# Tuning a nanobody interface against CutA

The target is the bacterial divalent-cation tolerance protein CutA: MTDKVVVFVTCGSASEAGRIARALVEERLAACVSISSSIRSVYRWGGKLCDDREVLLVIKTSRDLFDRVRRAVERMHSYQVPEVICLPVIDGAPNYLNWLAGELGGAAGPVTAPRKPRAGSTRRKK

The starting nanobody, numbered sequentially rather than by an antibody scheme: EVQLVESGGGLVQAGGSLRLFCAASGFTVSTYTMAWLRQAPGKRREWVALINKYGYRDYADSVKDRFTISRDNAKNTVSLQMNSLKPEDTAIYFCARPEYKHHYLWGQGTQVTVSS

The predicted pose of the binder on its target:
Amino acid sequence: MTDKVVVFVTCGSASEAGRIARALVEERLAACVSISSSIRSVYRWGGKLCDDREVLLVIKTSRDLFDRVRRAVERMHSYQVPEVICLPVIDGAPNYLNWLAGELGGAAGPVTAPRKPRAGSTRRKK
Amino acid sequence: EVQLVESGGGLVQAGGSLRLFCAASGFTVSTYTMAWLRQAPGKRREWVALINKYGYRDYADSVKDRFTISRDNAKNTVSLQMNSLKPEDTAIYFCARPEYKHHYLWGQGTQVTVSS
């Protein structure tokens, strides 16, 4: 059994997704954040069917870091109600899981050379 | 009963400054993400700045270091200080409250015109 989890987050733009992903990895809250190309999200809002383009973040982290990941995403996200959902990893390749564990938490590595600028803003559609 | 009313727009010379205000009623701005967007003639509405309920601020690259979003919780307002204005900043500026994903509650907008 592994304590690793995958967290899904959707963003309204690639630049937002990149900012969040970079911050999570630099803070060692995630070992890796995979950023999709454009995805379609189909949903209802106000009685209407909506079909939007979004970007998906696939965040690899540990269960004990989830609340910190969630709070960090919520602090940086443009949506009023961001999608942040956590899925357990039931099994994984041992070498990958070991690498993942080594990249999380603490001040173990010098990944934090110049502080990630939270002010690195990008334009947002709509 | 939720309303957003922008003010402070006008004509200004290039290089000048202008401050926009957004008065909110029916809700408390400090508990929401609030945003400024703009629409230039013939262009799509584009995002300019946001401030979320945690105080995180973000800006479009084209306005970074020139514009500052702020809120005044006592007056229940959001403002946009615009410095070093350029003709390409000419647009209708909208205060907005994100609802869900890309859905916004909008104000009526205020015109900003920057002349050379």

All structures and binding changes here are computed, and nothing was measured in the lab.

## 1. Y100F/H102K

Both replacements are in CDR3, where Y100 rests against the target's Y43 and W45, and H102 against its Y79. Predicted affinity rises, and this variant becomes the parent sequence.

F100 keeps the aromatic contacts and adds target V81. K102 leaves Y79, lies against target G12 and hydrogen-bonds to the backbone of G12 and R53, while the binder's H103 picks up target C50. The broader contact may explain the gain, though neither replacement can take the credit alone.

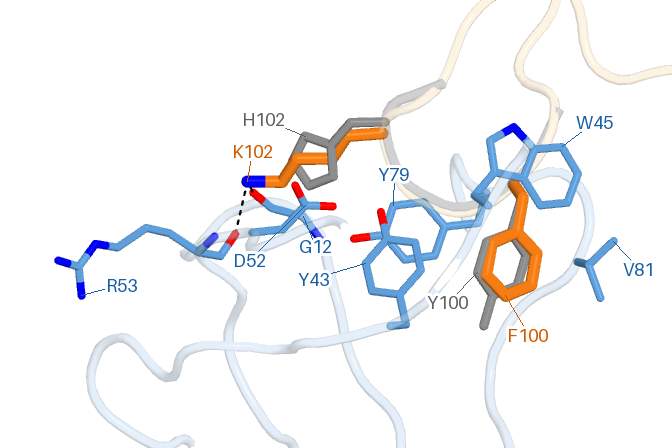
Y100F/H102K near target G12, Y43, W45, R53, Y79 and V81, with old side chains gray, new ones orange and target residues blue. The close-ups each come from a single predicted structure, whose polar contacts are dashed; a bond that most other predictions lack is treated as absent in the text.

## 2. L50F/Y54F

In CDR2, L50 touches target S78, and Y54 lies along the target's helical residues E74 and R75. The pair is expected to enhance affinity, so both replacements join the parent sequence.

F50 spans target H77 as well as S78, and F54 keeps the tyrosine's partners. A broad ring may cover the H77–S78 loop better than leucine does, but the lost hydroxyl at 54 could also contribute.

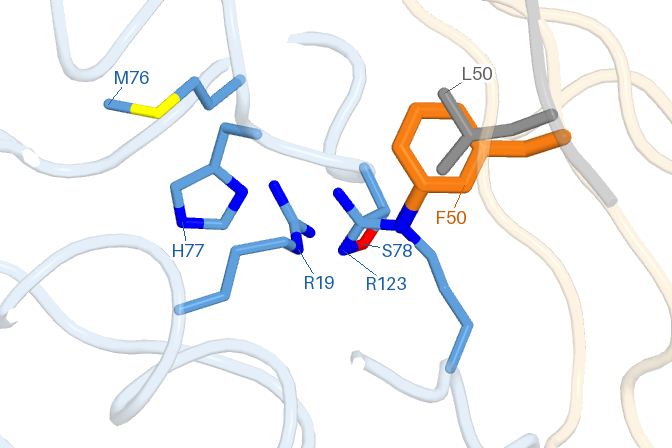
L50F beside target M76, H77 and S78.

## 3. D58Y/E99Y

D58 in CDR2 forms a salt bridge with target R19, while E99 in CDR3 only grazes target W45, Q80 and V81. This variant comes out far behind in the prediction and is dropped.

Y58 contacts target R19, R75 and M76, and Y99 settles against W45, Q80 and V81, with new hydrogen bonds at both sites. However, the salt bridge is gone, the nanobody shifts, and its F54 and Y56 lose target E74 and M76, respectively. The added rings probably disturb an existing fit by more than their contacts repay.

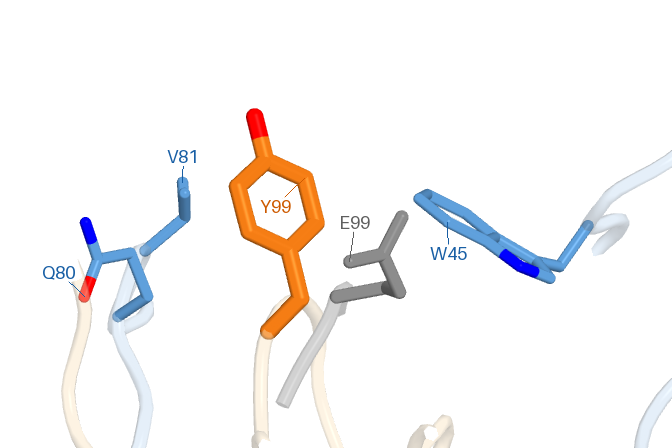
E99Y with target W45, Q80 and V81.

## 4. P98G

P98 in CDR3 makes a backbone hydrogen bond to target Q80. Replacing it with glycine is predicted to improve binding, and G98 enters the parent sequence.

Glycine itself hardly touches Q80. The gains appear in CDR1, where T31 makes a backbone hydrogen bond to Q80 and T33 bonds to the backbone of target S78. Removing the rigid proline ring plausibly gives CDR1 room to settle against this loop.

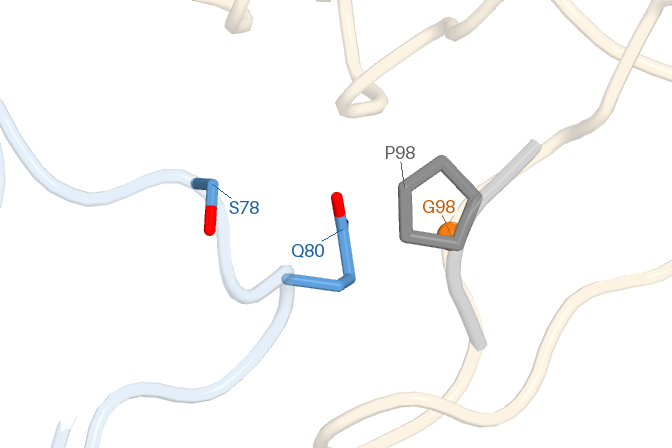
P98G near target S78 and Q80.

## 5. G98L/F100L

G98 makes only glancing contact with target Q80, and F100 sits against target Y43, W45 and V81. Predicted affinity falls sharply, leaving the parent sequence unchanged.

L98 reaches target S78 and L100 retains the phenylalanine's partners, but the binder's K101 loses a salt bridge to target E83. Bulk at 98 may displace the loop, or leucine may match the aromatic patch less well than a flat ring.

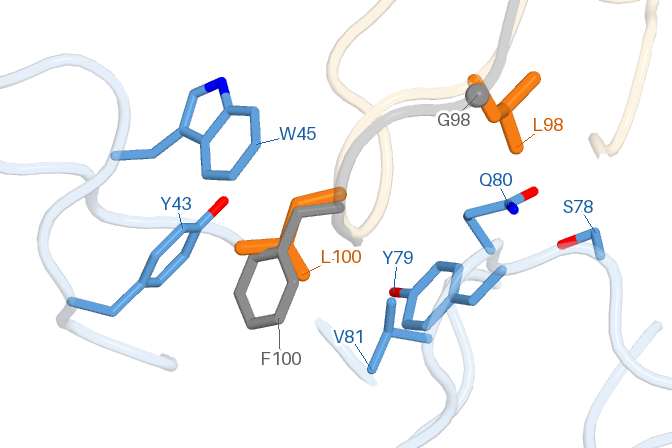
G98L/F100L with target Y43, W45, S78, Q80 and V81.

## 6. K102M

K102 touches target G12 and hydrogen-bonds to the backbone of G12 and R53. With methionine, predicted affinity is essentially unchanged, so lysine stays.

M102 gives up those bonds and nestles against target G12, D52 and Y79. Packing seems to compensate, which suggests that a long, flexible side chain can serve here without a positive charge.

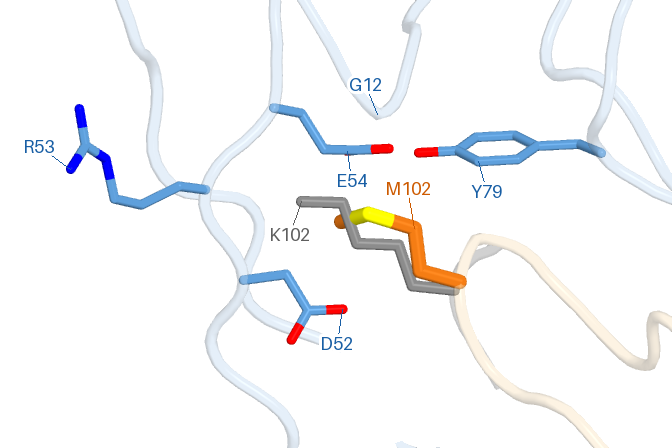
K102M among target G12, D52, R53 and Y79.

## 7. T33I/N52V

T33 in CDR1 hydrogen-bonds to the backbone of target S78, and N52 in CDR2 to that of R75 and H77. The double replacement is expected to reduce affinity greatly and is discarded.

I33 contacts target S78, Y79 and Q80 and keeps its backbone bond to Q80, but V52 scarcely reaches the target. The binder's F50 and F54 also lose target H77 and E74, respectively. Neither new side chain can hydrogen-bond, so the likely cost is target backbone left without polar partners.

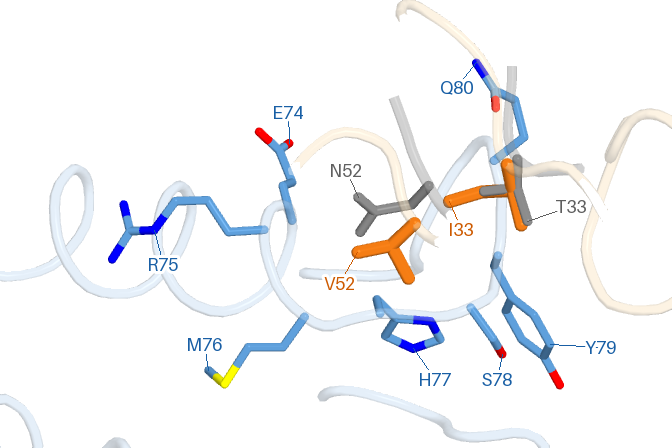
T33I/N52V along the target stretch from E74 to Q80.

## 8. Y32W/F50W

Y32 in CDR1 leans on target Q80, and F50 covers target H77 and S78. The variant comes out about level in the prediction and is not adopted.

Each tryptophan keeps its predecessor's partners, while the binder's D58 loses its packing against target R19. The larger rings appear to fit without offering a net benefit.

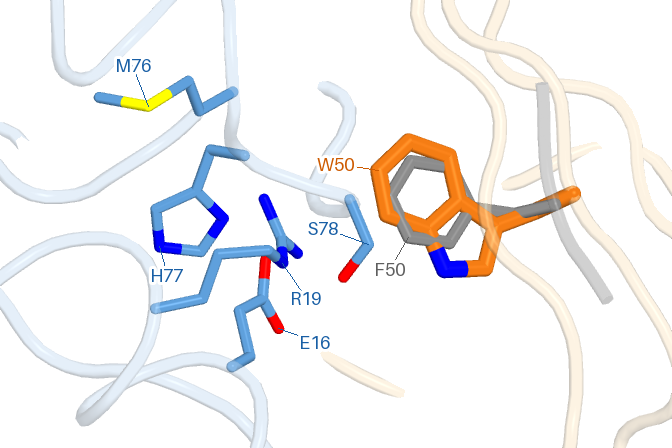
F50W near target R19, H77 and S78.

## 9. T33Y/F54D

T33 hydrogen-bonds to target S78 and Q80, and F54 lies against target E74 and R75. These replacements are predicted to impair binding severely, and neither is kept.

Y33 still touches S78 but makes neither bond. D54 forms a salt bridge with target R19 and contacts R75 and M76. CDR2 rearranges its contacts: N52 and K53 find new backbone partners, but F50 loses target H77 and S78, and Y56 loses its hydrogen bond to R19. The new salt bridge apparently cannot make up for the disrupted fit.

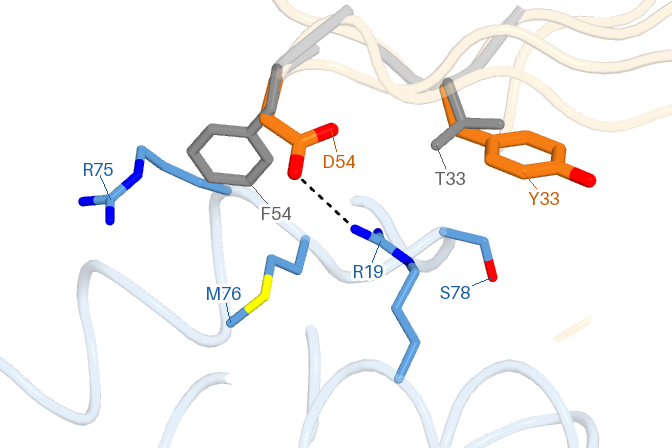
T33Y/F54D with target R19, R75, M76 and S78, the old binder laid onto the new pose.

## 10. T31I

T31 in CDR1 engages target Q80 through a backbone hydrogen bond. Predicted affinity holds steady with isoleucine, and the parent sequence retains threonine.

I31 makes the same bond, as one would expect of a contact that does not use the side chain.

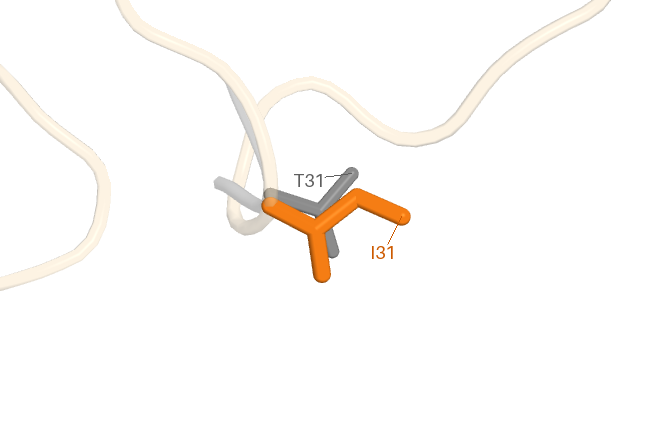
T31I, with no target residue close enough to be drawn.

## 11. F50L/H103D

F50 rests on target H77 and S78. H103 in CDR3 packs against target Y43 and W45 and hydrogen-bonds to Y43. Predicted affinity drops steeply, so the parent sequence stands.

The variant cannot be placed reliably on the target, so its contacts offer no explanation. Leucine at 50 was compatible with the starting complex, which casts more suspicion on a charged aspartate facing the aromatic patch, although that replacement is not tested alone.

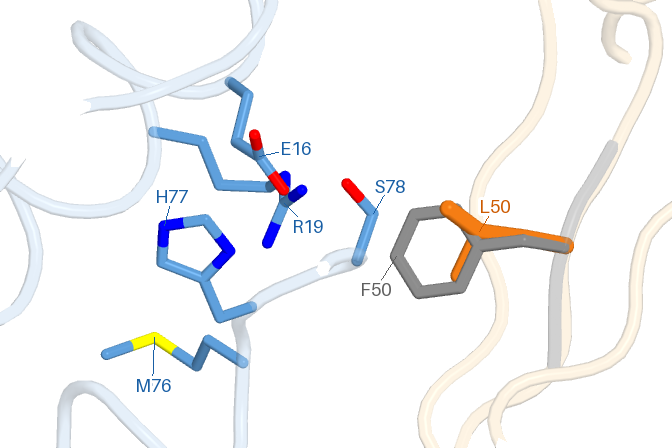
F50L near target M76, H77 and S78, the variant laid onto the earlier design's pose.

## 12. T31S

Here T31, with its backbone bond to target Q80, becomes the smaller serine. The prediction shows no appreciable change, and threonine stays.

The bond persists again. Together with T31I, this suggests that the side chain at 31 matters little to the interface.

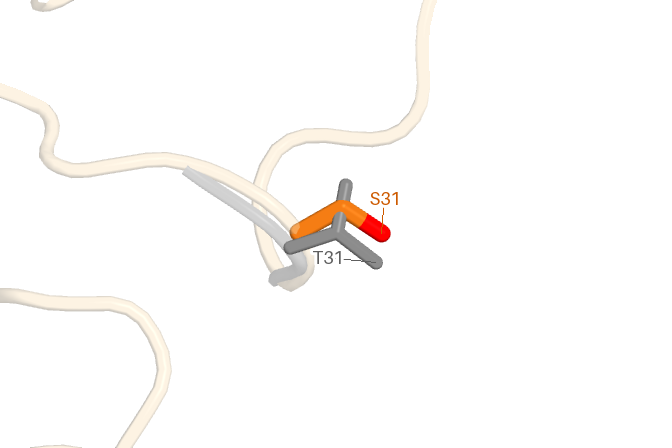
T31S, with no target residue near enough to show.

## 13. Y32N/H103L

Y32 contacts target Q80, while H103 sits against target Y43 and W45 and hydrogen-bonds to Y43. This variant is expected to reduce affinity and is set aside.

N32 only brushes Q80, and L103 finds no stable contact. The binder's F100 gains backbone bonds to target Q80 and V81, but K101 loses its salt bridge to target E83 and K102 lets go of G12. Losing either ring could be responsible, and leucine does not appear to stand in for histidine.

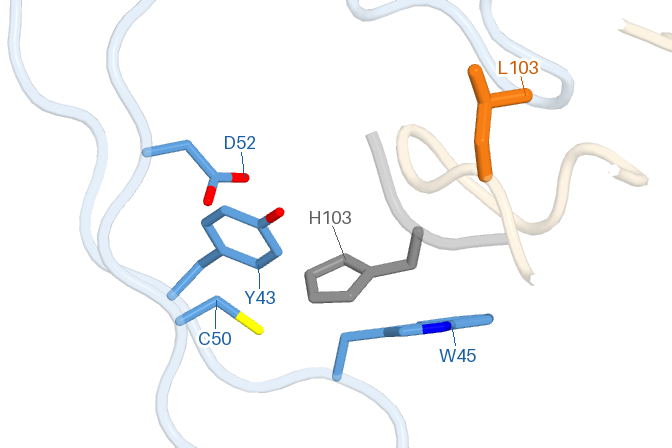
H103L near target Y43, W45, C50 and D52.

## 14. F50Y/K101V

F50 covers target H77 and S78. K101 in CDR3 lies against target Y43 and Y79 and forms salt bridges with E54 and E83. The variant lands far behind in the prediction and is not carried forward.

Y50 keeps its packing and adds a hydrogen bond to the backbone of target M76. V101 makes only faint contacts, and its neighbors F100 and K102 lose contact with target Y43 and a bond to G12, respectively. The missing lysine is the likelier cause, since valine has neither the reach nor the charge to engage the glutamates.

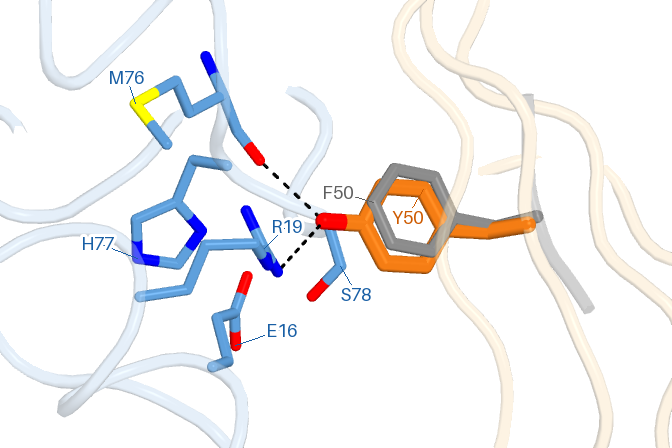
F50Y beside target M76, H77 and S78.

## 15. Y32F/F100Y

Y32 touches target Q80, and F100 touches target Y43, W45 and V81. Predicted affinity stays about the same, as does the parent sequence.

Both new rings keep those partners, and the binder's E99 gains contact with target W45. The hydroxyl seems to matter little at either site. That hints that H102K drove the gain in variant 1, although opposing effects could be canceling here.

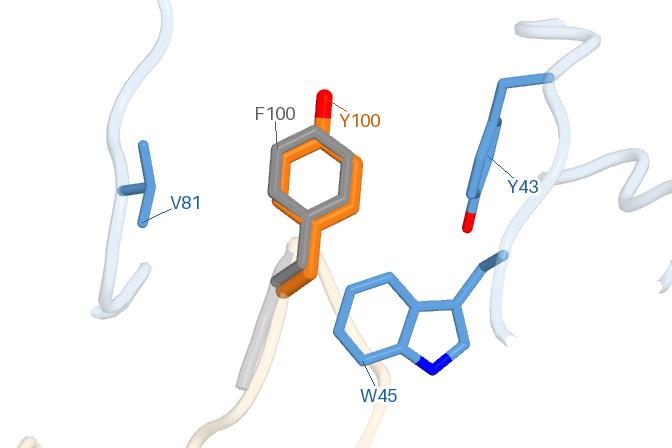
F100Y with target Y43, W45 and V81.

## What CutA wants from a binder

The best design is variant 4, carrying L50F/Y54F/P98G/Y100F/H102K: EVQLVESGGGLVQAGGSLRLFCAASGFTVSTYTMAWLRQAPGKRREWVAFINKFGYRDYADSVKDRFTISRDNAKNTVSLQMNSLKPEDTAIYFCARGEFKKHYLWGQGTQVTVSS

Its predicted affinity is far higher than that of the starting nanobody, and its interface is modelled with confidence.

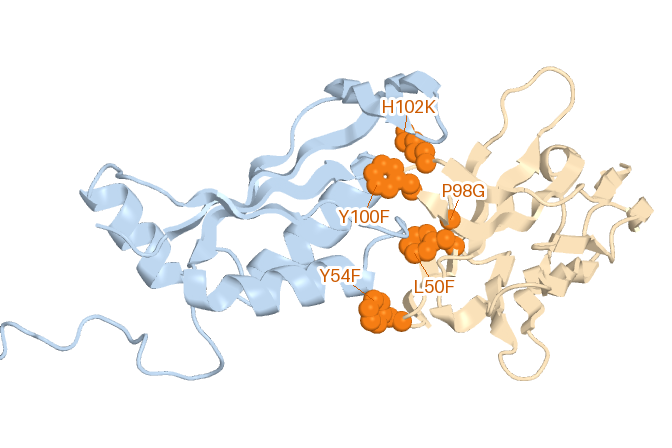
The final complex, with the target pale blue, the binder pale orange and side chains that differ from the start as orange spheres.

Against the target's Y43/W45 patch, the predictions favor an aromatic ring at binder position 100 and histidine at 103. They favor lysine at 101, whose long chain packs against target Y43 and Y79 while its charge meets E54 and E83. Position 102 accepts lysine or methionine near target G12.

Along the target's E74–Q80 stretch, they favor aromatic residues at binder positions 32, 50 and 54, with the small polar T33 and N52 bonding to target backbone. Binder Y56 and D58 engage target R19. Glycine is preferred at 98, the only gain traced to a single replacement, while 31 is permissive.

The predictions disfavor bulk at 98, larger or nonpolar residues at 33 and 52, trading away the rings at 54, 100 and 103, and removing the charges at 58 and 101. These cautions all come from paired replacements, so the blame on any one position remains an inference.